The target was ComEB deoxycytidylate deaminase: MSWDSRWMDMAKLIATWSKDRSRTCGAVIVDDRNVLVSIGWNGFPRGIDDDVDARHERPAKYKWTEHAERNAIFNAAANGHPTRGCTMFLPWYPCADCARAIIQSGISAIVCTEPDWNDHIWAADFSVVKEMLEESEVSIRFYI

The starting minibinder was: SRTQIIDGYTVLSFRIGEEKDSIVYIINIIDPEGEPYLFVVELPKGKPIDSELVNALLKEAEEN

Predicted complex (target, then binder):
Amino acid sequence: MSWDSRWMDMAKLIATWSKDRSRTCGAVIVDDRNVLVSIGWNGFPRGIDDDVDARHERPAKYKWTEHAERNAIFNAAANGHPTRGCTMFLPWYPCADCARAIIQSGISAIVCTEPDWNDHIWAADFSVVKEMLEESEVSIRFYI
Amino acid sequence: SRTQIIDGYTVLSFRIGEEKDSIVYIINIIDPEGEPYLFVVELPKGKPIDSELVNALLKEAEEN
Repeated sequence: MSWDSRWMDMAKLIATWSKDRSRTCGAVIVDDRNVLVSIGWNGFPRGIDDDVDARHERPAKYKWTEHAERNAIFNAAANGHPTRGCTMFLPWYPCADCARAIIQSGISAIVCTEPDWNDHIWAADFSVVKEMLEESEVSIRFYI
Repeated sequence: SRTQIIDGYTVLSFRIGEEKDSIVYIINIIDPEGEPYLFVVELPKGKPIDSELVNALLKEAEEN
């Protein structure tokens, strides 16, 4: 089993710890020696009561929930672990907000699931993210 | 997260969840030559991540 496969399976496993009621996401940050630097799953910020039903309902949930990518990055920062030059593994394609966080954290590579480039709703958003990552020289490779 | 050195192995542990009587960890072990190993373990609350666990995990990896 390849290391890409192992880290992607780990990101998928981490997603199962999310208490999100509609979609679970996980992310791992790994250095170039296959040393695990950080993990994250989507959920409410630490210390916030995530058993309040109203906070899980749309549209409120979009204000209360933090993304797996950003949680992984901020967990690294909170623990004093640099992310410059690391690879992020996630079983999803990042949104623009998370792509900006990935760029600013110094992460240099992403391994993720290829989006549907012809998605009638999201294709334009995916194209902006692709352009953003290319200009910032953040490499991307897709895992099947 | 926690980093330990156990018998020349670098052992990184990440707590990802808590069950009734146990804690779930991701454990990344780096051997003295730099070879990485990756495990998910569920340990009783209070049970240490020590040399006994490390040896058991590495033995399991060799058998698979």

All structures and outcomes here were computed, and none was confirmed by experiment.

The first candidate carried I30Y, which was predicted to destabilize the complex severely. The binder's I30 had rested against target V35, and with tyrosine there, no reliable binding pose emerged. The ring may have been too bulky for that spot.

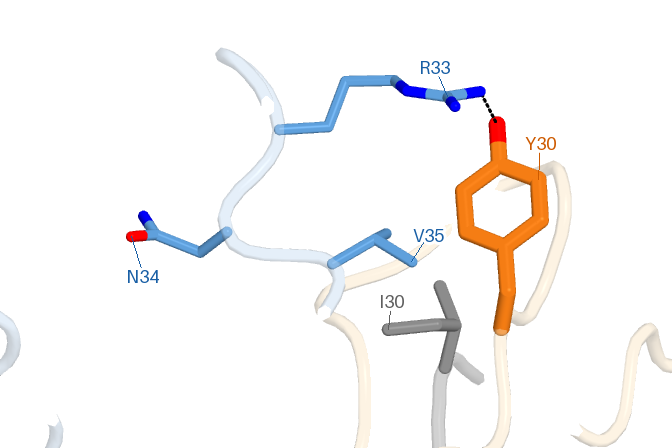
I30Y is shown with the old side chain in gray, the new one in orange, and target R33, N34 and V35 in blue. Only one of the repeated predictions is pictured each time, with dashes for its possible hydrogen bonds; the text goes by what most predictions agree on, which may be fewer bonds.

I30A, also made on the starting design, was predicted to destabilize the complex greatly. The binder could not be placed with confidence. Alanine was probably too short to replace isoleucine's hydrophobic contact with target V35.

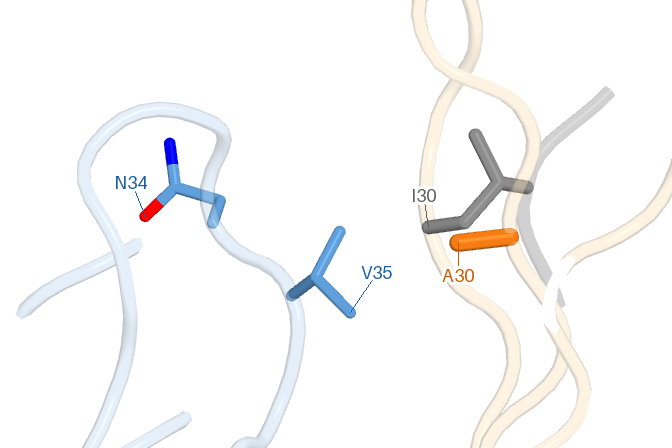
I30A appears beside target N34 and V35.

Combining I26G/P36N/V40F brought a large predicted destabilization. Binder I26 had nestled among target M10, I14, L36 and I39, while P36 met target W3 and N34, and V40 met target M10 and L13. Glycine removes a side chain and tends to weaken strands, but without a dependable pose, no single substitution could be blamed.

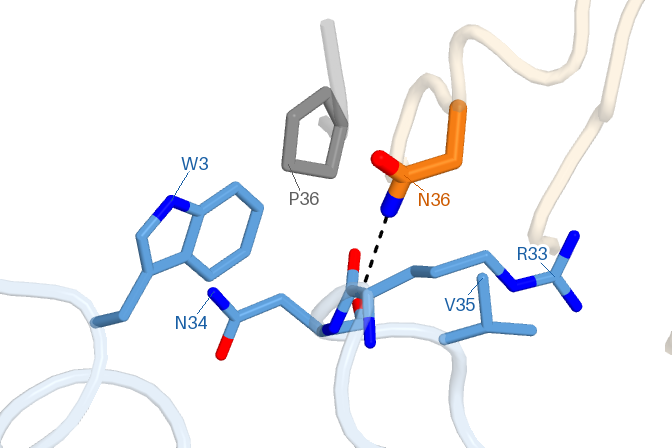
P36N is drawn with target W3, R33, N34 and V35.

I16L/N28Q was predicted to stabilize the complex. Binder N28 had hydrogen-bonded to the backbone of target L36. The longer glutamine kept that bond, reached the backbone of target N34 too, and shifted its packing from L36 to V35. Leucine at binder position 16 kept target W17 but let go of I39, and binder P36 lost touch with target N34. Glutamine's reach plausibly helped, though neither substitution was tested alone. This candidate became the current lead.

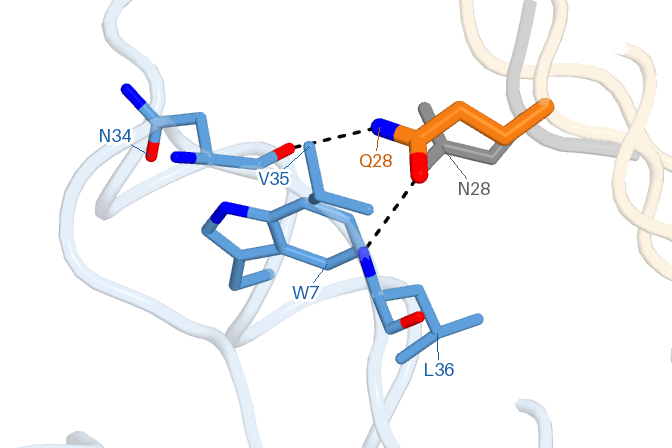
N28Q is shown with target W7, N34, V35 and L36.

On this background, I30Y was predicted to destabilize the complex sharply. Tyrosine lay against target V35 just as isoleucine had, so the contacts alone did not explain the loss.

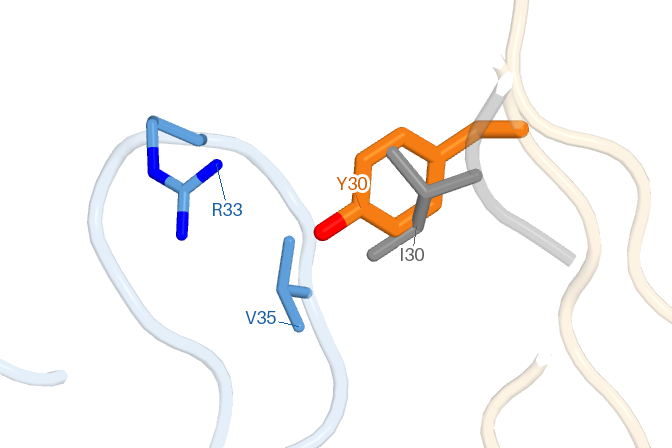
I30Y appears with target R33 and V35.

For L16M/I26V/P36Y, the prediction was a strongly destabilized complex. In the current lead, L16 touched target W17, I26 covered target M10, I14 and I39, and P36 met target W3. Reshaping all these hydrophobic contacts together left no trustworthy pose, and the individual effects could not be separated.

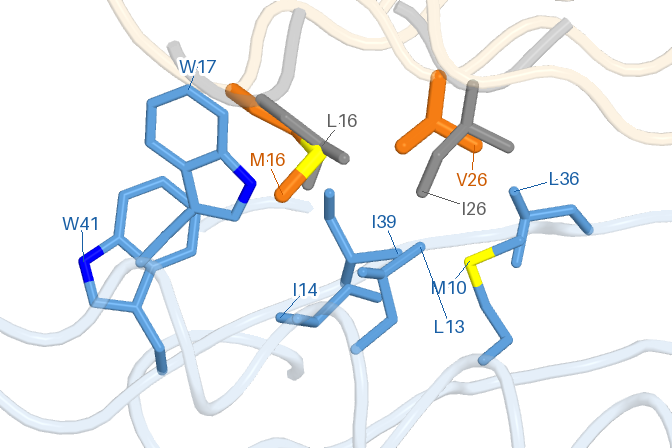
L16M and I26V are drawn among target M10, I14, W17 and I39.

S1Y/E19R was predicted to destabilize the complex. Binder S1 gave up its hydrogen bond to target H81, and the tyrosine leaned on target V37 and H81 instead. Arginine, like glutamate before it, only grazed target W17, while binder L16 gained contact with target W41. The added packing may not have repaid the lost bond, although the charge reversal could also have mattered.

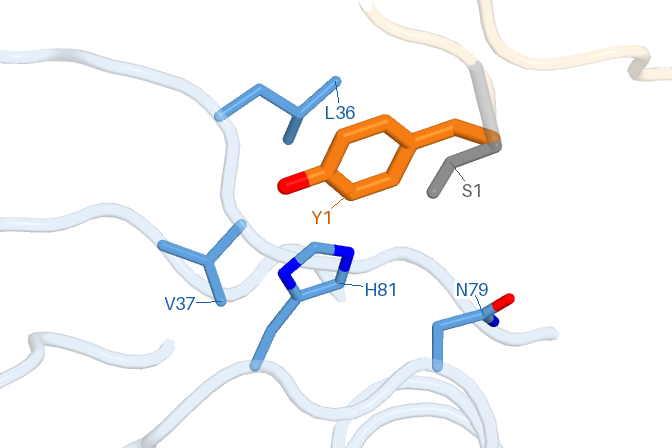
S1Y is shown near target V37, N79 and H81.

With I30D, the predicted destabilization was large, and no convincing pose was found. Aspartate put a charge where isoleucine had met target V35, and shielding that charge from water against a nonpolar side chain would probably be costly.

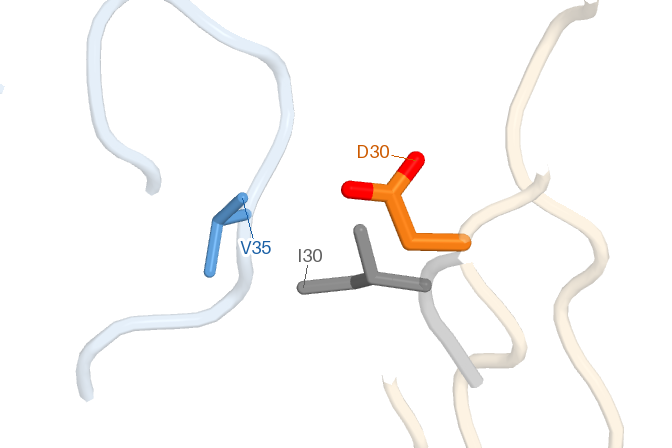
I30D appears next to target V35.

L38W was predicted to destabilize the complex heavily. Binder L38 had fitted against target W3, W7 and M10, all helical residues. The tryptophan version could not be positioned reliably, suggesting that this hydrophobic patch lacked room for so large a ring system.

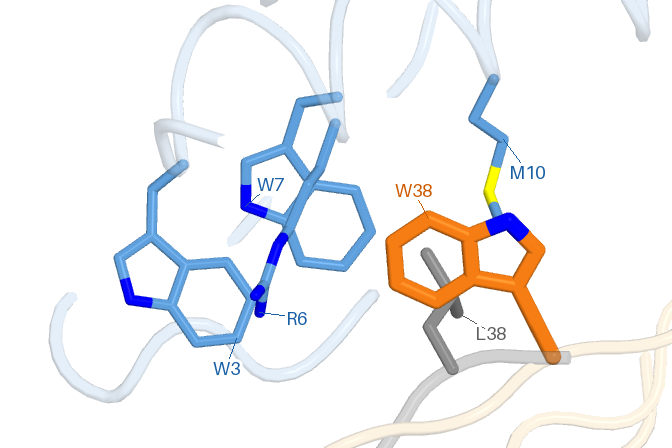
L38W is drawn with target W3, R6, W7 and M10.

The candidate L16W/E18K was predicted to leave the complex far less stable. Binder L16 had pressed against target W17, which binder E18 only brushed. Crowding by the new tryptophan was a reasonable suspect, but the uncertain pose and the accompanying charge reversal left the cause open.

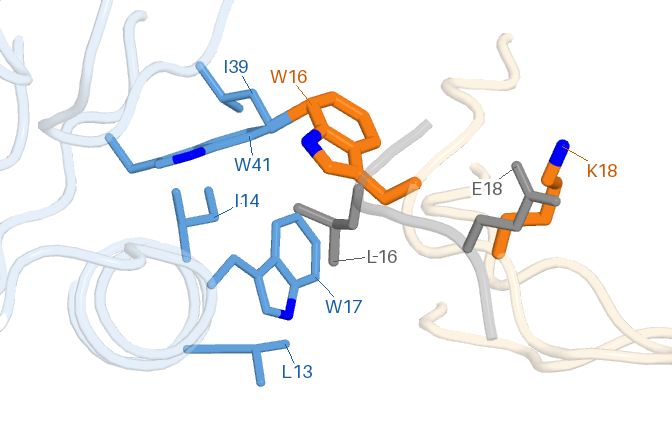
L16W and E18K are shown with target W17, I39 and W41.

L16I/L38M was predicted to destabilize the complex greatly. Isoleucine kept target W17 and regained I39. Methionine held on to target W7 and M10 but lost W3, perhaps because its flexible, unbranched chain filled the patch less fully than leucine.

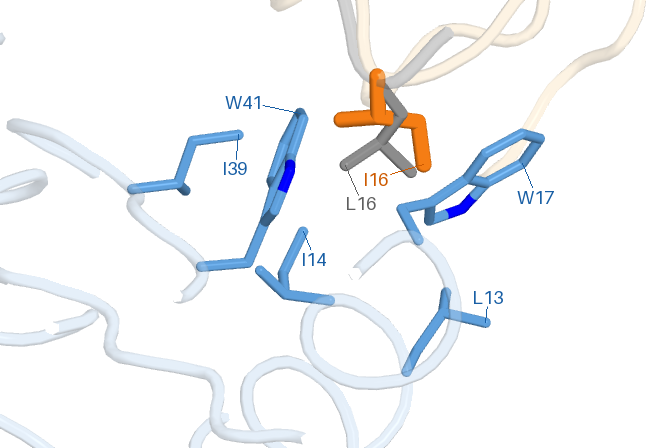
L16I appears among target L13, I14, W17, I39 and W41.

Pairing L16I/N55K was predicted to destabilize the complex. Isoleucine again touched target W17 and I39, while binder S1 lost its hydrogen bond to target H81. Position 55, in the binder's helix, made no consistent target contact before or after. The loss was smaller than with L16I/L38M, hinting that methionine had added a cost of its own.

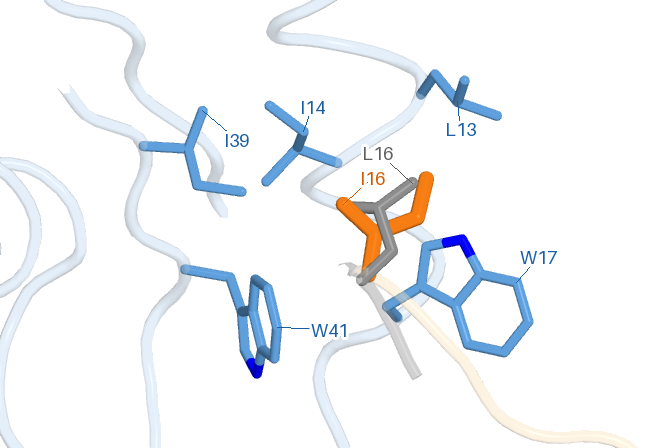
L16I is drawn beside target W17, I39 and W41.

V24F was predicted to stabilize the complex. Both valine and phenylalanine contacted target W17, but the aromatic ring probably offered the tryptophan a broader surface. Binder E19, previously at the fringe of W17, now settled against it as well. V24F joined I16L/N28Q in the current lead.

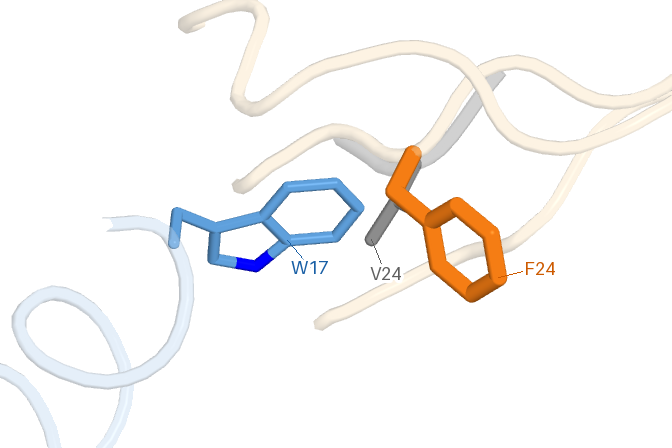
V24F is shown with target W17.

A large destabilization was predicted for L16T/Q28Y/L38N, which had no credible pose. Small polar residues replaced the leucines facing target W17 and the W3, W7 and M10 patch, and tyrosine replaced the glutamine bonded to the backbone of target N34 and L36. Any of these could have hurt.

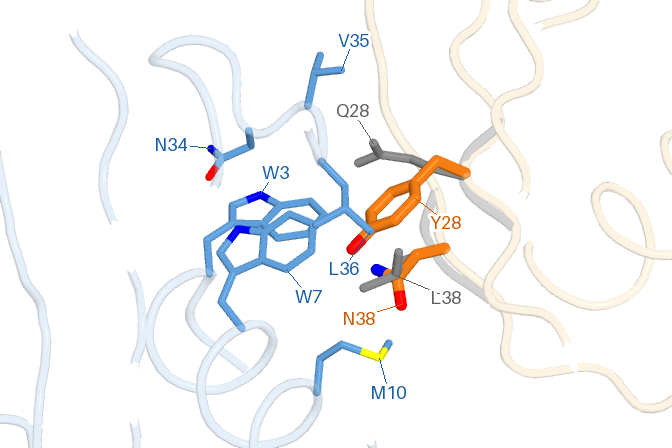
Q28Y and L38N are laid onto the earlier design's pose, with target W3, W7, M10, N34, V35 and L36.

Y9F/L16I/F24V was predicted to destabilize the complex severely. Binder position 9 had no lasting target contact in either form. Isoleucine touched target W17 and I39, and valine still reached W17. Because these two substitutions undid earlier changes around that tryptophan, a poorer fit there seemed the likeliest explanation.

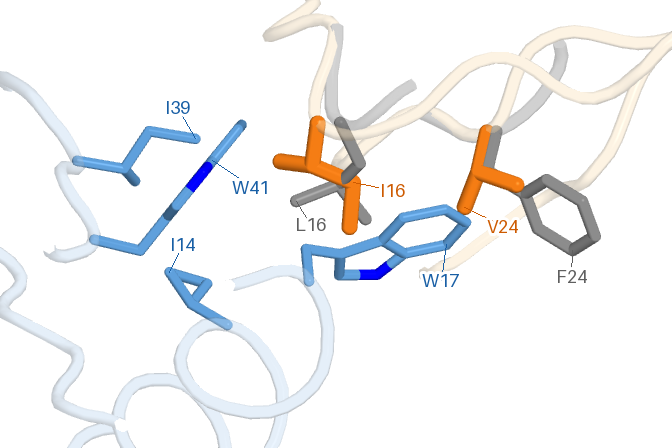
L16I and F24V appear with target I14, W17, I39 and W41.

Together, T3R/S13T/E19I were predicted to stabilize the complex. Binder positions 3 and 13 made no persistent contact with the target, old or new. Position 19 stayed against target W17, where nonpolar isoleucine may have suited the ring better than charged glutamate, though its contribution was not isolated. All three substitutions passed into the current lead.

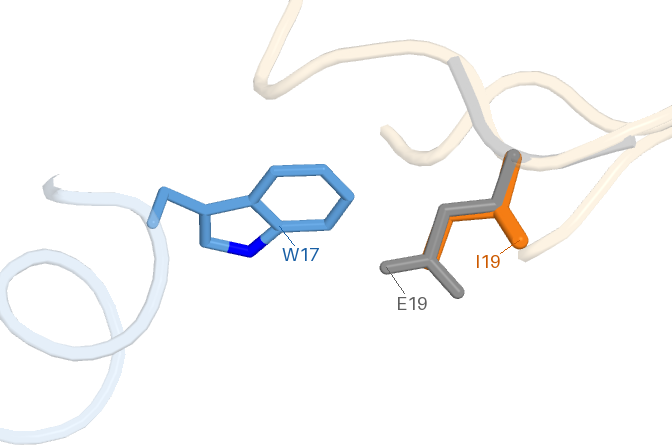
E19I is drawn next to target W17.

L16V was predicted to destabilize the complex sharply, even though valine retained target W17 and added W41. The contacts did not account for this. Valine is shorter and, like isoleucine and threonine, branches close to the backbone, so leucine's shape may simply have fitted better.

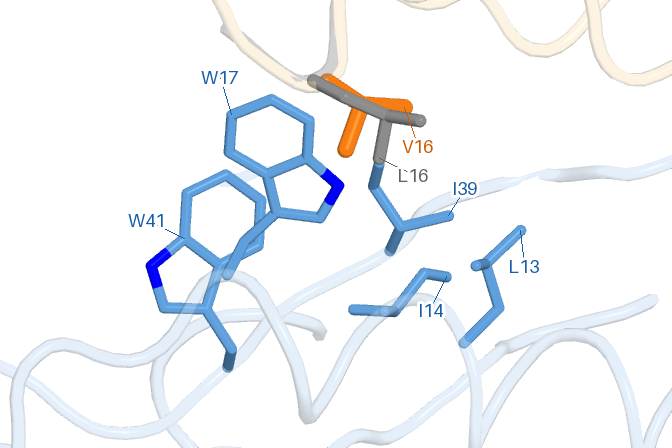
L16V is shown among target L13, I14, W17, I39 and W41.

For S1H, the prediction was a destabilized complex. Histidine preserved the hydrogen bond to target H81 and also packed against it, so no lost contact explained the result. Taken with the earlier tyrosine, it suggested that this end of the binder preferred a small side chain.

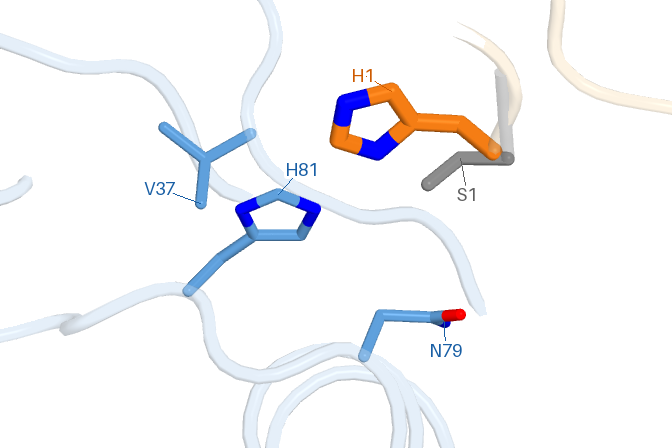
S1H appears near target V37, N79 and H81.

Q28E/L38I was predicted to destabilize the complex. Glutamate touched target V35 and L36 and kept the backbone bond to L36, but lost the one to N34, possibly because its charged side chain cannot donate a hydrogen bond. Isoleucine retained target W7 while losing W3 and M10, and binder V40 also slipped off M10. Either substitution could have been responsible.

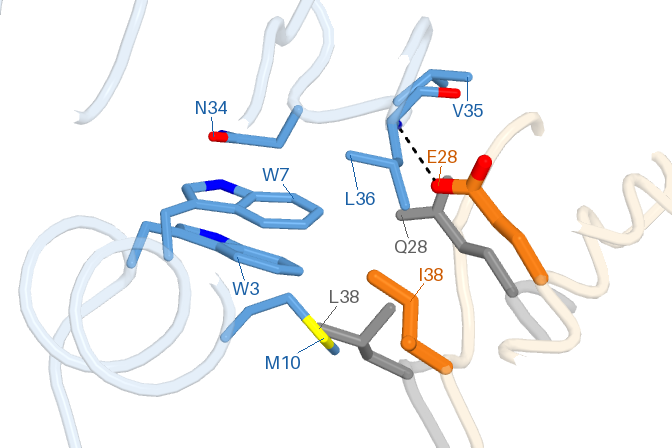
Q28E and L38I are drawn with target W3, W7, M10, N34, V35 and L36.

The best design overall carried T3R/S13T/I16L/E19I/V24F/N28Q. Its interface was modelled with confidence, and its complex was predicted to be far more stable than the starting one.

Its sequence was: SRRQIIDGYTVLTFRLGEIKDSIFYIIQIIDPEGEPYLFVVELPKGKPIDSELVNALLKEAEEN

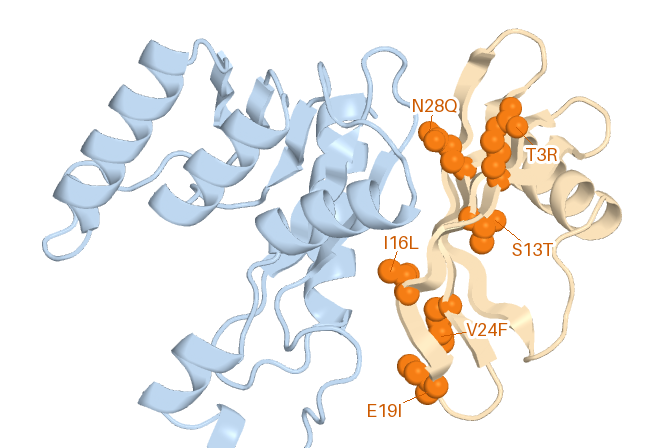
The whole final complex shows the target in pale blue and the binder in pale orange, with side chains that differ from the start as orange spheres.

For this target, the predictions favored a sheet of closely fitted hydrophobic side chains, supported by hydrogen bonds. Target W17 was best served by binder L16, I19 and F24, with the clearest evidence for leucine at 16 and an aromatic ring at 24. Binder I26, P36, L38 and V40 covered the helical surface of target W3, W7, M10, L13 and I14, and no candidate that replaced L38 did as well. Binder F14 lay over target L36, V37 and I39, while target V35 preferred a medium-sized aliphatic partner, isoleucine, at binder position 30. The favored polar residues were binder Q28, whose amide could reach the target backbone around N34 and L36, and the small binder S1, bonded to target H81.

The predictions argued against aromatic, tiny or acidic residues at binder position 30, tryptophan at 38, valine at 16 and larger rings at 1. Touching additional target residues was not enough to improve predicted stability, and the shape of each side chain appeared to matter more.